Side-chain replacements in a minibinder against Teichuronopeptide

The target was Teichuronopeptide from Eubacteriales, possibly a single domain of it: MRELSVYYCTKCGYYAYYQLPQNASCPRCCEKMKLLDMPYQSFMDLNCEERDQLLSREILKNCPSVVSRITAPHRKANQRETIAILSAKINELEDENKKLNETVAWMHQTIWDLVRRNEK

The starting design was a helical minibinder of 77 residues: SRFEEFLERYEKMSADELIAEGKRAIEKYRDLMSPNDREHLERSYKEAVDYKNESPLMVHEFAHRLSVASFMIEENQ

Predicted complex (target, then binder):
């Protein structure tokens, strides 16, 4: 019998157990989930708080930079879901920032080219 | 496969059907699971009840966890 493995969604925090990786799609995001690099039984030996903390850390690995400052302040929302939503938003903002920085770099080069042309 | 049979059964249920069936299953399985496995299932049950009208994902998550619990208990030698 193939062993179960733990899969988690970095976009919404859903996680589930599958024997086959091709079955591990997030029902909300419709994208392939990531394999948790941990044996199934080791994950199941954790209590619920430890599982939540572990998955929150794994989700945060997929959204580097300032995400480590984010906490789950409210009791009603699922902590994993909150972290995943915030991580996805941070990734979007980082992508936008990268594009803006590339644009600024292009503008700086263009300005320098124009300055050189006019130094005669 | 036997696991997909459990998945299909529970994922077809409405939220209300799943919660009622899950309550019965948790009581039936209570002494057949480790404390951590039981806590895991019971927490997912509570989240499904609390977020039934707000998050279909929490309901779907409980269906999956109940499927795993049912599969593991019934495949245990």
């Amino acid at each position: 019998m193939r062993e179960l493995s733990v899969y988690y969604c970095t976009k919404c925090g859903y996680y589930a157990y599958y024997q086959l990786p091709q079955n591990a799609s997030c029902p909300r995001c419709c994208e392939k989930m990531k394999l948790l690099d941990m044996p199934y039984q080791s994950f199941m030996d954790l209590n619920c708080e430890e599982r939540d903390q572990l998955l929150s850390r794994e989700i945060l690995k997929n959204c580097p930079s300032v995400v480590s400052r984010i906490t789950a302040p409210h009791r009603k929302a699922n902590q994993r879901e909150t972290i995943a939503i915030l991580s996805a938003k941070i990734n979007e903002l980082e992508d936008e920032n990268k594009k803006l920085n590339e644009t600024v770099a292009w503008m700086h080069q263009t300005i320098w080219d124009l300055v050189r042309r006019n130094e005669k | 496969s036997r696991f997909e049979e459990f998945l299909e059964r529970y994922e077809k249920m409405s939220a209300d059907e799943l919660i009622a069936e899950g309550k019965r299953a948790i009581e039936k399985y209570r002494d057949l699971m480790s404390p951590n496995d039981r806590e895991h299932l019971e927490r997912s049950y509570k989240e499904a009840v609390d977020y039934k009208n707000e998050s279909p994902l929490m309901v779907h998550e409980f269906a999956h966890r109940l499927s795993v619990a049912s599969f593991m208990i019934e495949e245990n030698q």

The site on the target included strand residues Tyr14 to Tyr18, loop residues such as Leu4, Gln19 and Pro27, and helical residues such as Met44, Cys48 and Arg51. All structures and outcomes here came from prediction, and binding was never measured. Every replacement was made in the binder, and each design was built from and compared with the best so far, called the current lead.

The first design changed His40 to Asn in helix 3, and His64 to Asn, Val68 to Ala and Phe71 to Tyr in helix 4. The starting binder had no reliable placement, so its contacts were unknown. Predicted affinity increased greatly, and this design became the current lead. Asn40 lay against target Cys48 and Arg51. Asn64 touched target Ala16 and Tyr17 and hydrogen-bonded to the Tyr17 backbone, with Ala68 also against Tyr17. Tyr71 met target Met1 and Leu4 and hydrogen-bonded to Gln19 and the Arg2 backbone. Smaller side chains may have let the helices approach, though no single replacement could be credited.

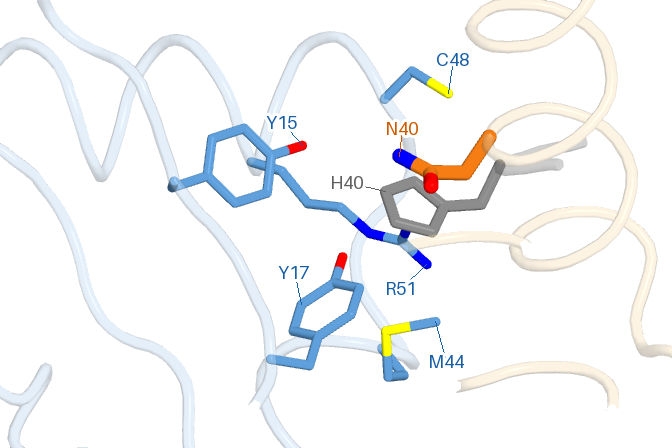
His40 to Asn near target Tyr17, Cys48 and Arg51, with the old side chain in gray, the new one in orange and target residues in blue. These views use one predicted model apiece and draw its polar contacts as dashes; only those that persist from model to model count as bonds in the text.

Next, in helix 4, came Leu57 to Ile and Glu75 to Arg. Leu57 had rested against target Tyr14, Pro27 and Arg28, and Glu75 against Met1. Predicted affinity was essentially unchanged, and the current lead stayed. Ile57 kept the same neighbors, as suits a similar hydrophobic side chain, while Arg75 made no lasting contact.

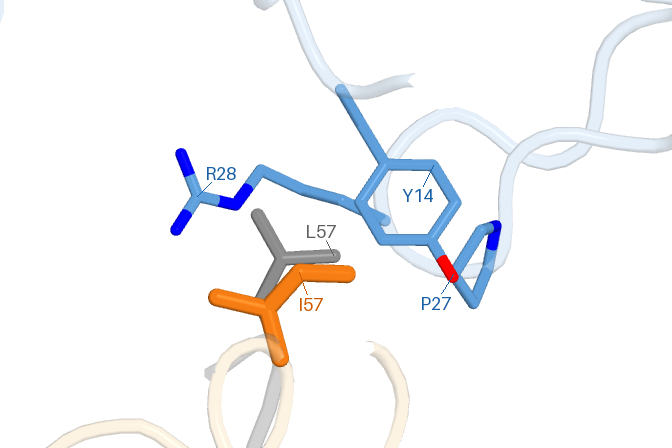
Leu57 to Ile beside target Tyr14, Pro27 and Arg28.

Another design combined Glu47 to Asp, Leu57 to Ala, Glu61 to Val and Glu75 to Asp. Glu47 had no regular partner, Leu57 and Glu75 sat as just described, and Glu61 touched target Tyr14 and formed a salt bridge with Arg80. The design was predicted to bind far more weakly and was dropped. It could not be placed reliably. Shortening Leu57 may have removed useful hydrophobic contact, but the other replacements could also have been responsible.

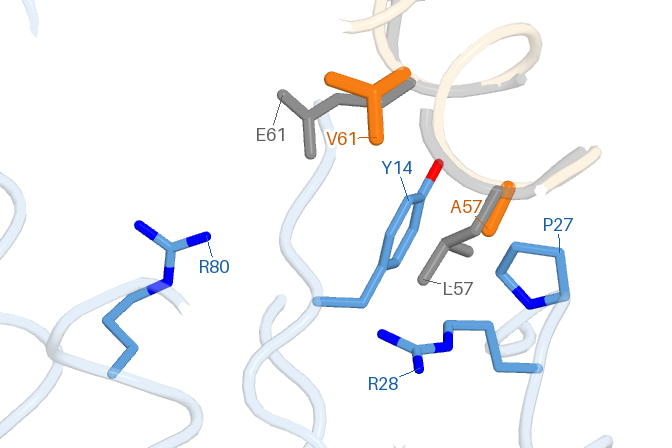
Leu57 to Ala and Glu61 to Val with target Tyr14, Pro27, Arg28 and Arg80.

Asp37 to Ser in helix 3 was paired with Glu61 to Gln. The old residues formed salt bridges with target Arg51 and Arg80, respectively. Predicted affinity increased, making this the current lead. Ser37 only grazed target Met44 and Arg51, and Gln61 stayed against Tyr14. The contacts did not explain the gain, although a salt bridge does not always repay the cost of stripping water from its charges.

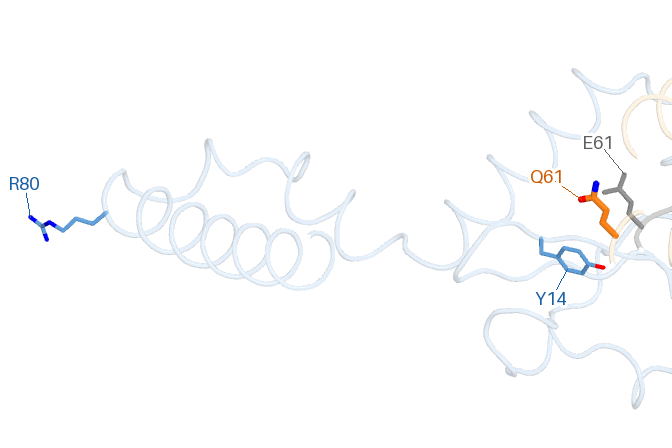
Glu61 to Gln with target Tyr14 and Arg80.

Asn40 to Tyr was then tested alone. The asparagine touched target Cys48 and hydrogen-bonded to Arg51. Predicted affinity decreased sharply, so Asn40 was retained. The tyrosine lay against target Asn47, Cys48 and Arg51 and hydrogen-bonded to the Asn47 backbone, while binder Asn36 lost contact with target Leu46. The ring was probably too bulky to leave helix 3 seated as before.

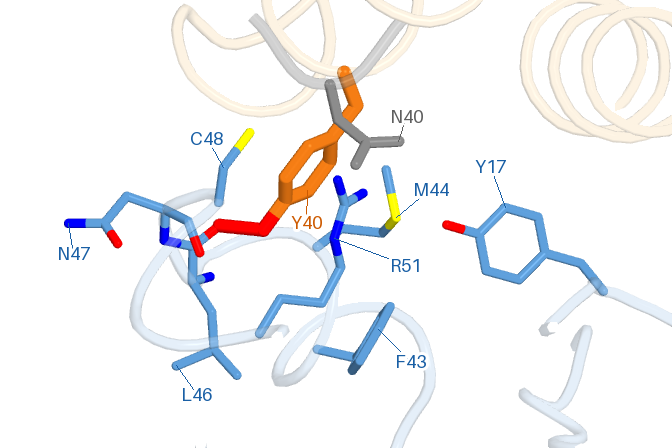
Asn40 to Tyr among target Met44, Leu46, Asn47, Cys48 and Arg51.

In helix 1, Phe3 to Tyr altered a ring nestled among target Leu4, Tyr17, Tyr18 and Gln19. This made no real difference to predicted affinity and was not carried forward. Tyr3 kept those contacts and added a hydrogen bond to the target Tyr17 backbone, which perhaps only compensated for the hydroxyl's lost bonds to water.

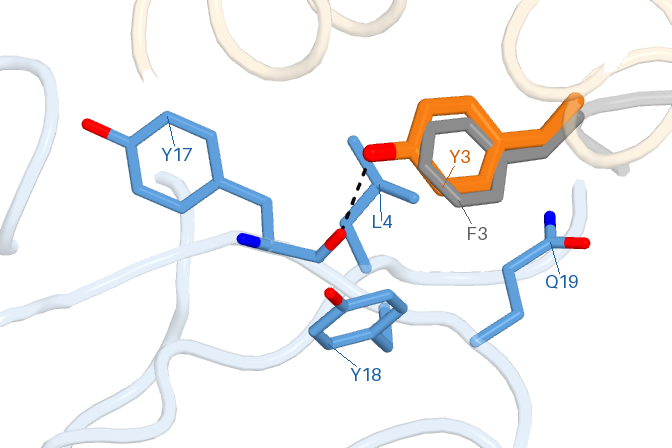
Phe3 to Tyr among target Leu4, Tyr17, Tyr18 and Gln19.

Phe3 to Ala came with Asn64 to His, exchanging that same ring and the asparagine bonded to the target Tyr17 backbone. The pair was predicted to bind much more weakly and was discarded. No dependable complex emerged. Alanine could have left a gap and histidine could have crowded the strand, but their effects were not separated.

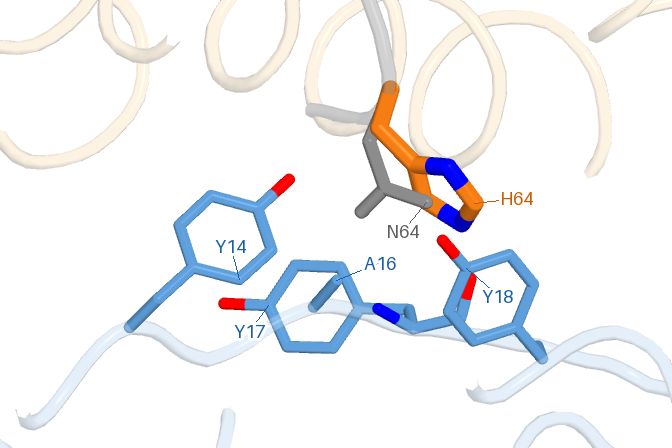
Asn64 to His, laid onto the earlier design's pose, near target Ala16, Tyr17 and Tyr18.

Gln77 to Ser changed the binder's terminal loop residue, which had no persistent contact with the target. Predicted affinity held level, and the current lead remained. Serine was likewise away from the interface, where little effect would be expected.

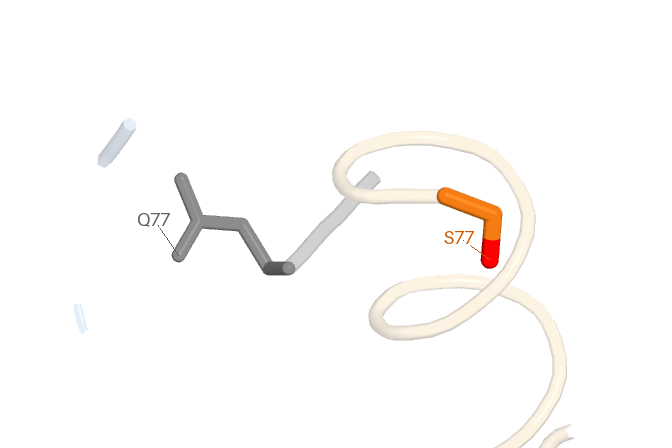
Gln77 to Ser, with the old binder laid onto the new pose and no target residue close enough to draw.

Asn64 to Gln and Ala68 to Leu lengthened residues one turn apart on helix 4, both touching target Tyr17. A large decrease in predicted affinity followed, and neither was kept. Gln64 preserved the backbone hydrogen bond, and Leu68 additionally reached target Tyr40 and Met44. However, binder Tyr71 lost target Met1 and Arg2, and binder Met72 lost Leu4. The extra bulk plausibly levered the end of the helix away.

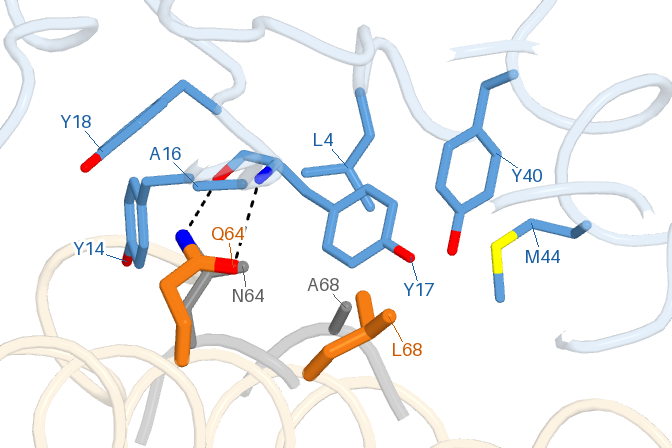
Asn64 to Gln and Ala68 to Leu with target Ala16, Tyr17, Tyr40 and Met44.

The next design made Glu4 to Phe in helix 1 and Glu39 to Thr in helix 3. Glu4 had hydrogen-bonded to target Asn23, and Glu39 had touched Cys48. It was predicted to bind more weakly and was set aside. Thr39 still met Cys48, but Phe4 merely brushed Asn23. Losing that polar interaction was one possible cause.

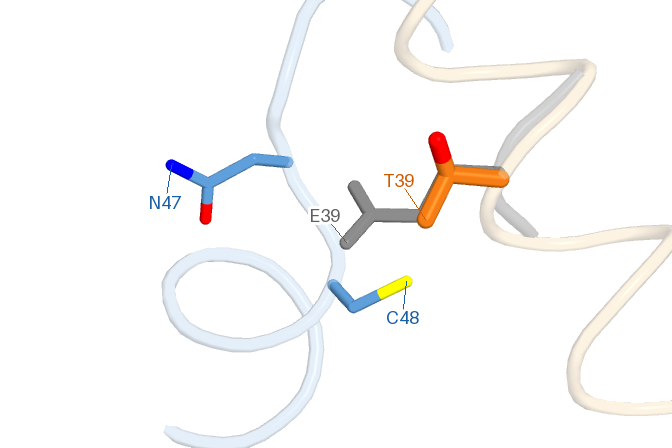
Glu39 to Thr beside target Asn47 and Cys48.

Glu4 to Phe appeared again with Glu39 to Gln, Asn40 to Tyr and Gln61 to Asn. The old residues contacted target Asn23, Cys48, Arg51 and Tyr14, respectively. Predicted affinity decreased steeply, leaving the current lead in place. Phe4 and Asn61 still touched their partners, but Gln39 disengaged. Binder Tyr40 hydrogen-bonded to the target backbone from Leu46 to Cys48, while binder Asn36 again lost Leu46. Since this tyrosine had been unfavorable alone, it probably contributed despite its hydrogen bonds.

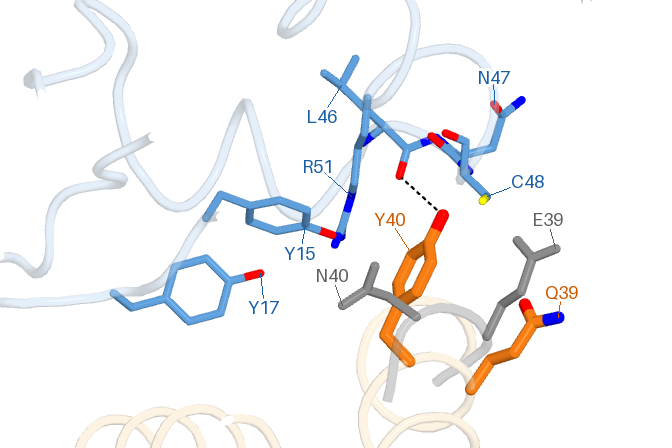
Asn40 to Tyr and Glu39 to Gln near target Leu46, Asn47, Cys48 and Arg51.

Arg43 to Leu, in helix 3, replaced a residue that touched target Cys48 and formed a salt bridge with Asp52. The design was predicted to bind more tightly and became the current lead. Leu43 kept the Cys48 contact without the salt bridge. Nearby, binder Asn40 left Cys48 and gained a hydrogen bond to target Tyr17, Glu39 bonded to the Cys48 backbone, and the Asn36 backbone bonded to Arg51. A compact hydrophobic side chain apparently suited the cysteine and let the helix settle more favorably.

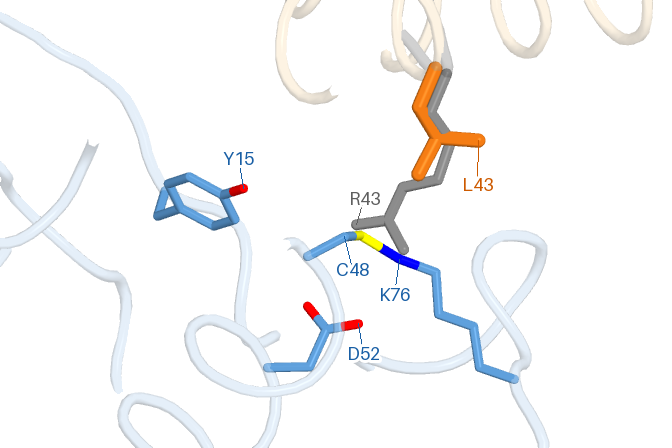
Arg43 to Leu with target Tyr15, Cys48 and Asp52.

Glu39 to Ile, Asn40 to Gln, Tyr51 to Phe and Asn64 to Glu followed. Glu39 and Asn64 had bonded to the target backbone at Cys48 and Tyr17, Asn40 had bonded to target Tyr15 and Tyr17, and binder Tyr51 had no regular partner. Predicted affinity decreased greatly, and the design was rejected. Its position on the target was uncertain. Isoleucine cannot hydrogen-bond through its side chain, and glutamate cannot donate a bond as asparagine does, so the polar network may have been disrupted.

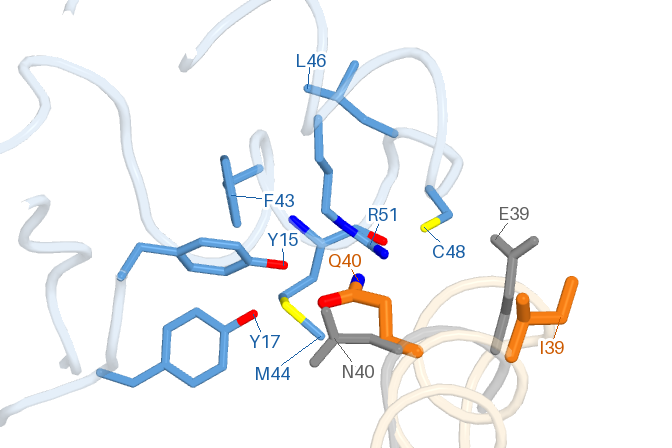
Asn40 to Gln and Glu39 to Ile, laid onto the earlier design's pose, near target Tyr15, Tyr17, Cys48 and Arg51.

A further design carried Phe3 to Trp, Glu47 to His, His60 to Trp and Arg65 to Val. Phe3 sat among target Leu4 and Tyr17 to Gln19, and Glu47 had no stable contact. In helix 4, His60 touched target Pro27, while Arg65 lay along Tyr15 and Tyr17 and bonded to the Tyr15 backbone. Much weaker binding was predicted, so the current lead stood. The tryptophans kept their predecessors' neighbors and His47 stayed clear, but Val65 reached only Tyr17. Binder Ser1 and Glu4 lost hydrogen bonds to target Gln19 and Asn23. Displacement of helix 1 by Trp3 and loss of the arginine's reach were both plausible causes.

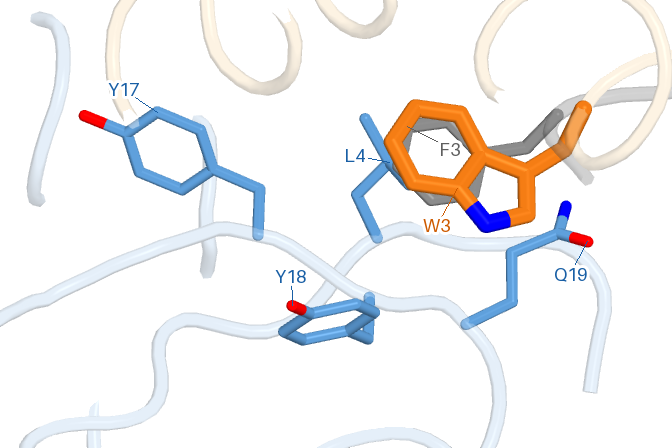
Phe3 to Trp among target Leu4, Tyr17, Tyr18 and Gln19.

Glu4 to Arg, Ser37 to Arg, Asn64 to Phe and Tyr71 to Trp were made together. Glu4 had touched target Leu20 and Asn23, and Ser37 had skimmed Gln41, Met44 and Arg51. Asn64 had bonded to the target Tyr17 backbone, and Tyr71 to Gln19 and the Arg2 backbone. The result was a large decrease in predicted affinity, and none was adopted. The binder had no well-defined placement. Every new side chain was larger, so crowding was possible, as was repulsion between binder Arg37 and target Arg51.

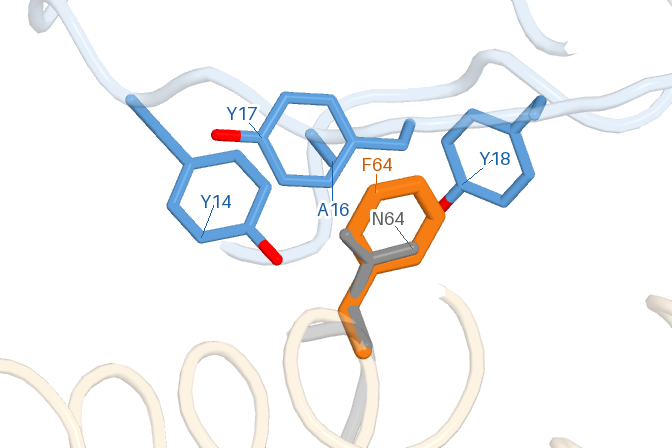
Asn64 to Phe, laid onto the earlier design's pose, near target Ala16, Tyr17 and Tyr18.

Glu4 to Lys was combined with Tyr51 to Val in helix 3. Glu4 lay against target Leu20 and bonded to Asn23, whereas Tyr51 had no consistent partner. This design was predicted to bind far more weakly and was not kept. Neither new residue engaged the target, and the helix 3 hydrogen bonds gained with Leu43 disappeared. Losing the Glu4 contacts may have mattered, but valine, which is poorly suited to helices, could also have disturbed helix 3.

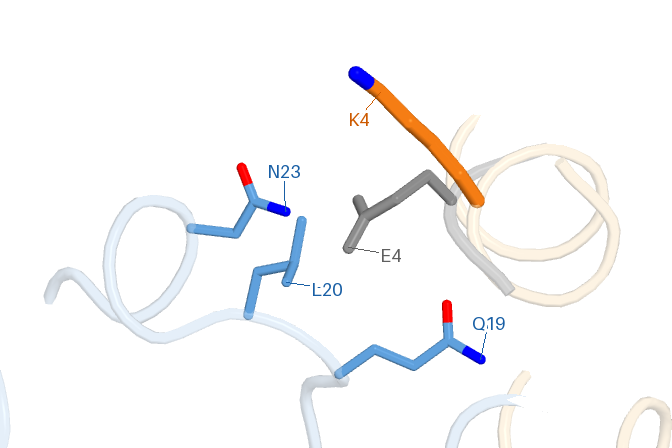
Glu4 to Lys with target Gln19, Leu20 and Asn23.

Arg9 to Ile in helix 1 accompanied Tyr71 to Phe. Arg9 did not engage the target, while Tyr71 touched Leu4 and bonded to Gln19 and the Arg2 backbone. Predicted affinity stayed about the same, as did the current lead. Ile9 remained off the interface, and Phe71 kept only the Leu4 contact, suggesting that the hydroxyl's bonds were dispensable.

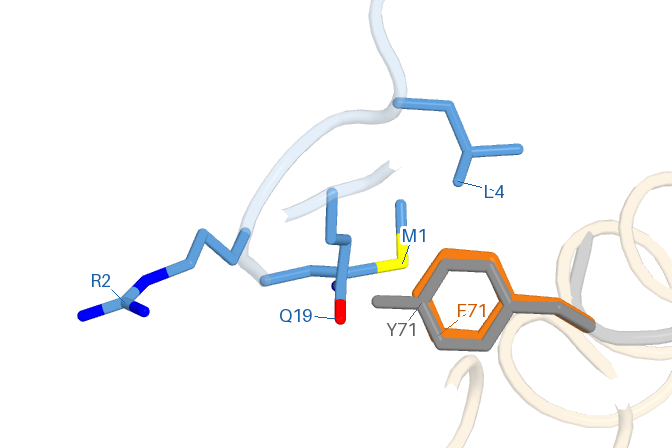
Tyr71 to Phe with target Met1, Arg2, Leu4 and Gln19.

Glu4 to Gln, Glu39 to Thr, His60 to Ile and Asn64 to Phe altered residues contacting target Asn23, Cys48, Pro27 and Tyr17, respectively. Predicted affinity decreased sharply, and the design was abandoned. Its binding geometry could not be established. Phe64 was a reasonable suspect, being bulky and lacking the amide that bonded to the strand, though it was not tested alone.

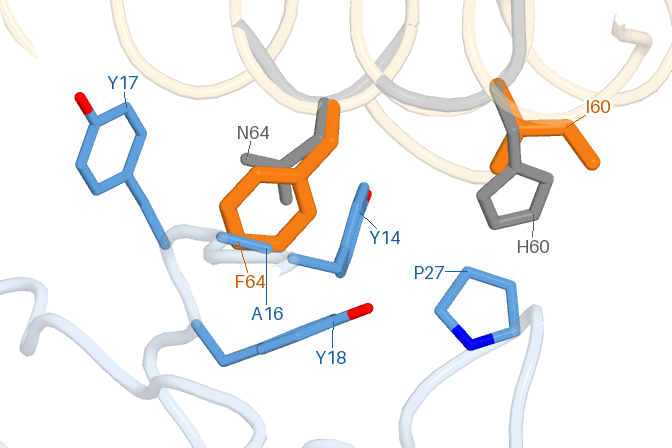
Asn64 to Phe and His60 to Ile, laid onto the earlier design's pose, near target Ala16, Tyr17 and Pro27.

Ser37 to Asp was joined with His60 to Ile. Ser37 had lightly contacted target Gln41, Met44 and Arg51, and His60 had rested on Pro27. The pair was predicted to bind more weakly and was not retained. Ile60 still met Pro27, and Asp37 restored the salt bridge with Arg51, but binder Asn36 lost its contacts with target Asp45 and Leu46 and its backbone bond to Arg51. Aspartate may have drawn the arginine from a better arrangement, which would fit the earlier gain with Ser37, although neither comparison isolated this position.

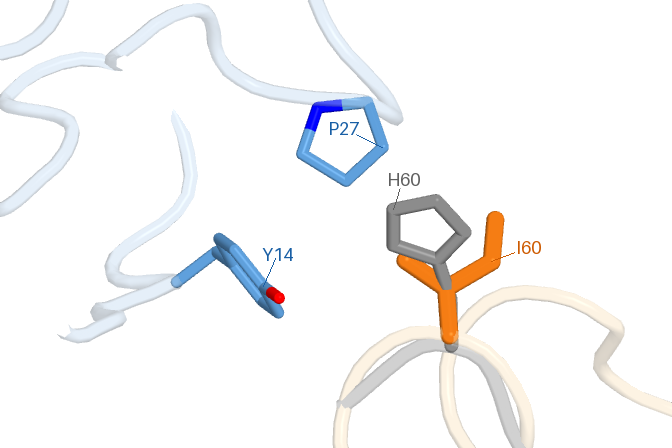
His60 to Ile with target Tyr14 and Pro27.

The best design overall was therefore the one that introduced Leu43. It also carried Ser37, Asn40, Gln61, Asn64, Ala68 and Tyr71, had a confidently modelled interface, and was predicted to bind far more tightly than the starting binder.

Its sequence was: SRFEEFLERYEKMSADELIAEGKRAIEKYRDLMSPNSRENLELSYKEAVDYKNESPLMVHQFANRLSAASYMIEENQ

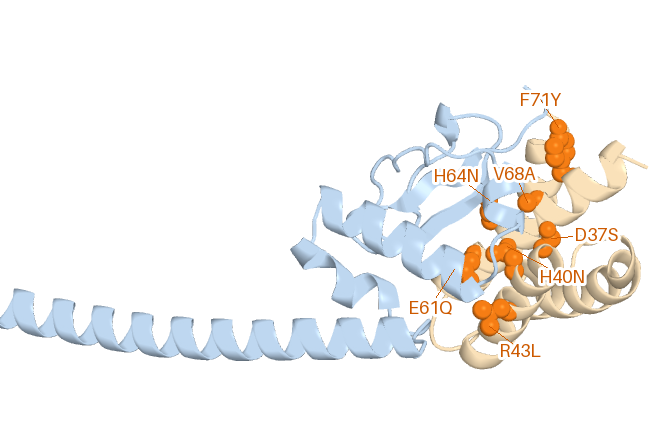
The final complex, with the target in pale blue, the binder in pale orange and side chains that differ from the start as orange spheres.

The predictions favored a binder that surrounded the target's Tyr14 to Tyr18 strand with helices 1, 3 and 4. In helix 4, they favored small side chains facing target Tyr17: Asn64 to bond to the backbone, with Ala68 beside it. Every design replacing Asn64 fared much worse, though always alongside other replacements. Leu or Ile served at binder position 57, and Tyr or Phe at 71, while Arg65 lay along the strand. In helix 1, the predictions accepted Phe or Tyr at position 3 and supported keeping Glu4 near target Asn23, again on the evidence of combined replacements.

In helix 3, the clearest predicted preferences were a small polar Asn at position 40 and a hydrophobic Leu at 43 against target Cys48, with Asn36 and Glu39 bonding to the target backbone. Neutral Ser37 and Gln61 were favored as a pair over the original acids. The predictions argued against bulk at binder positions 40, 64 and 68, and against assuming that an extra salt bridge or hydrogen bond would mean tighter binding.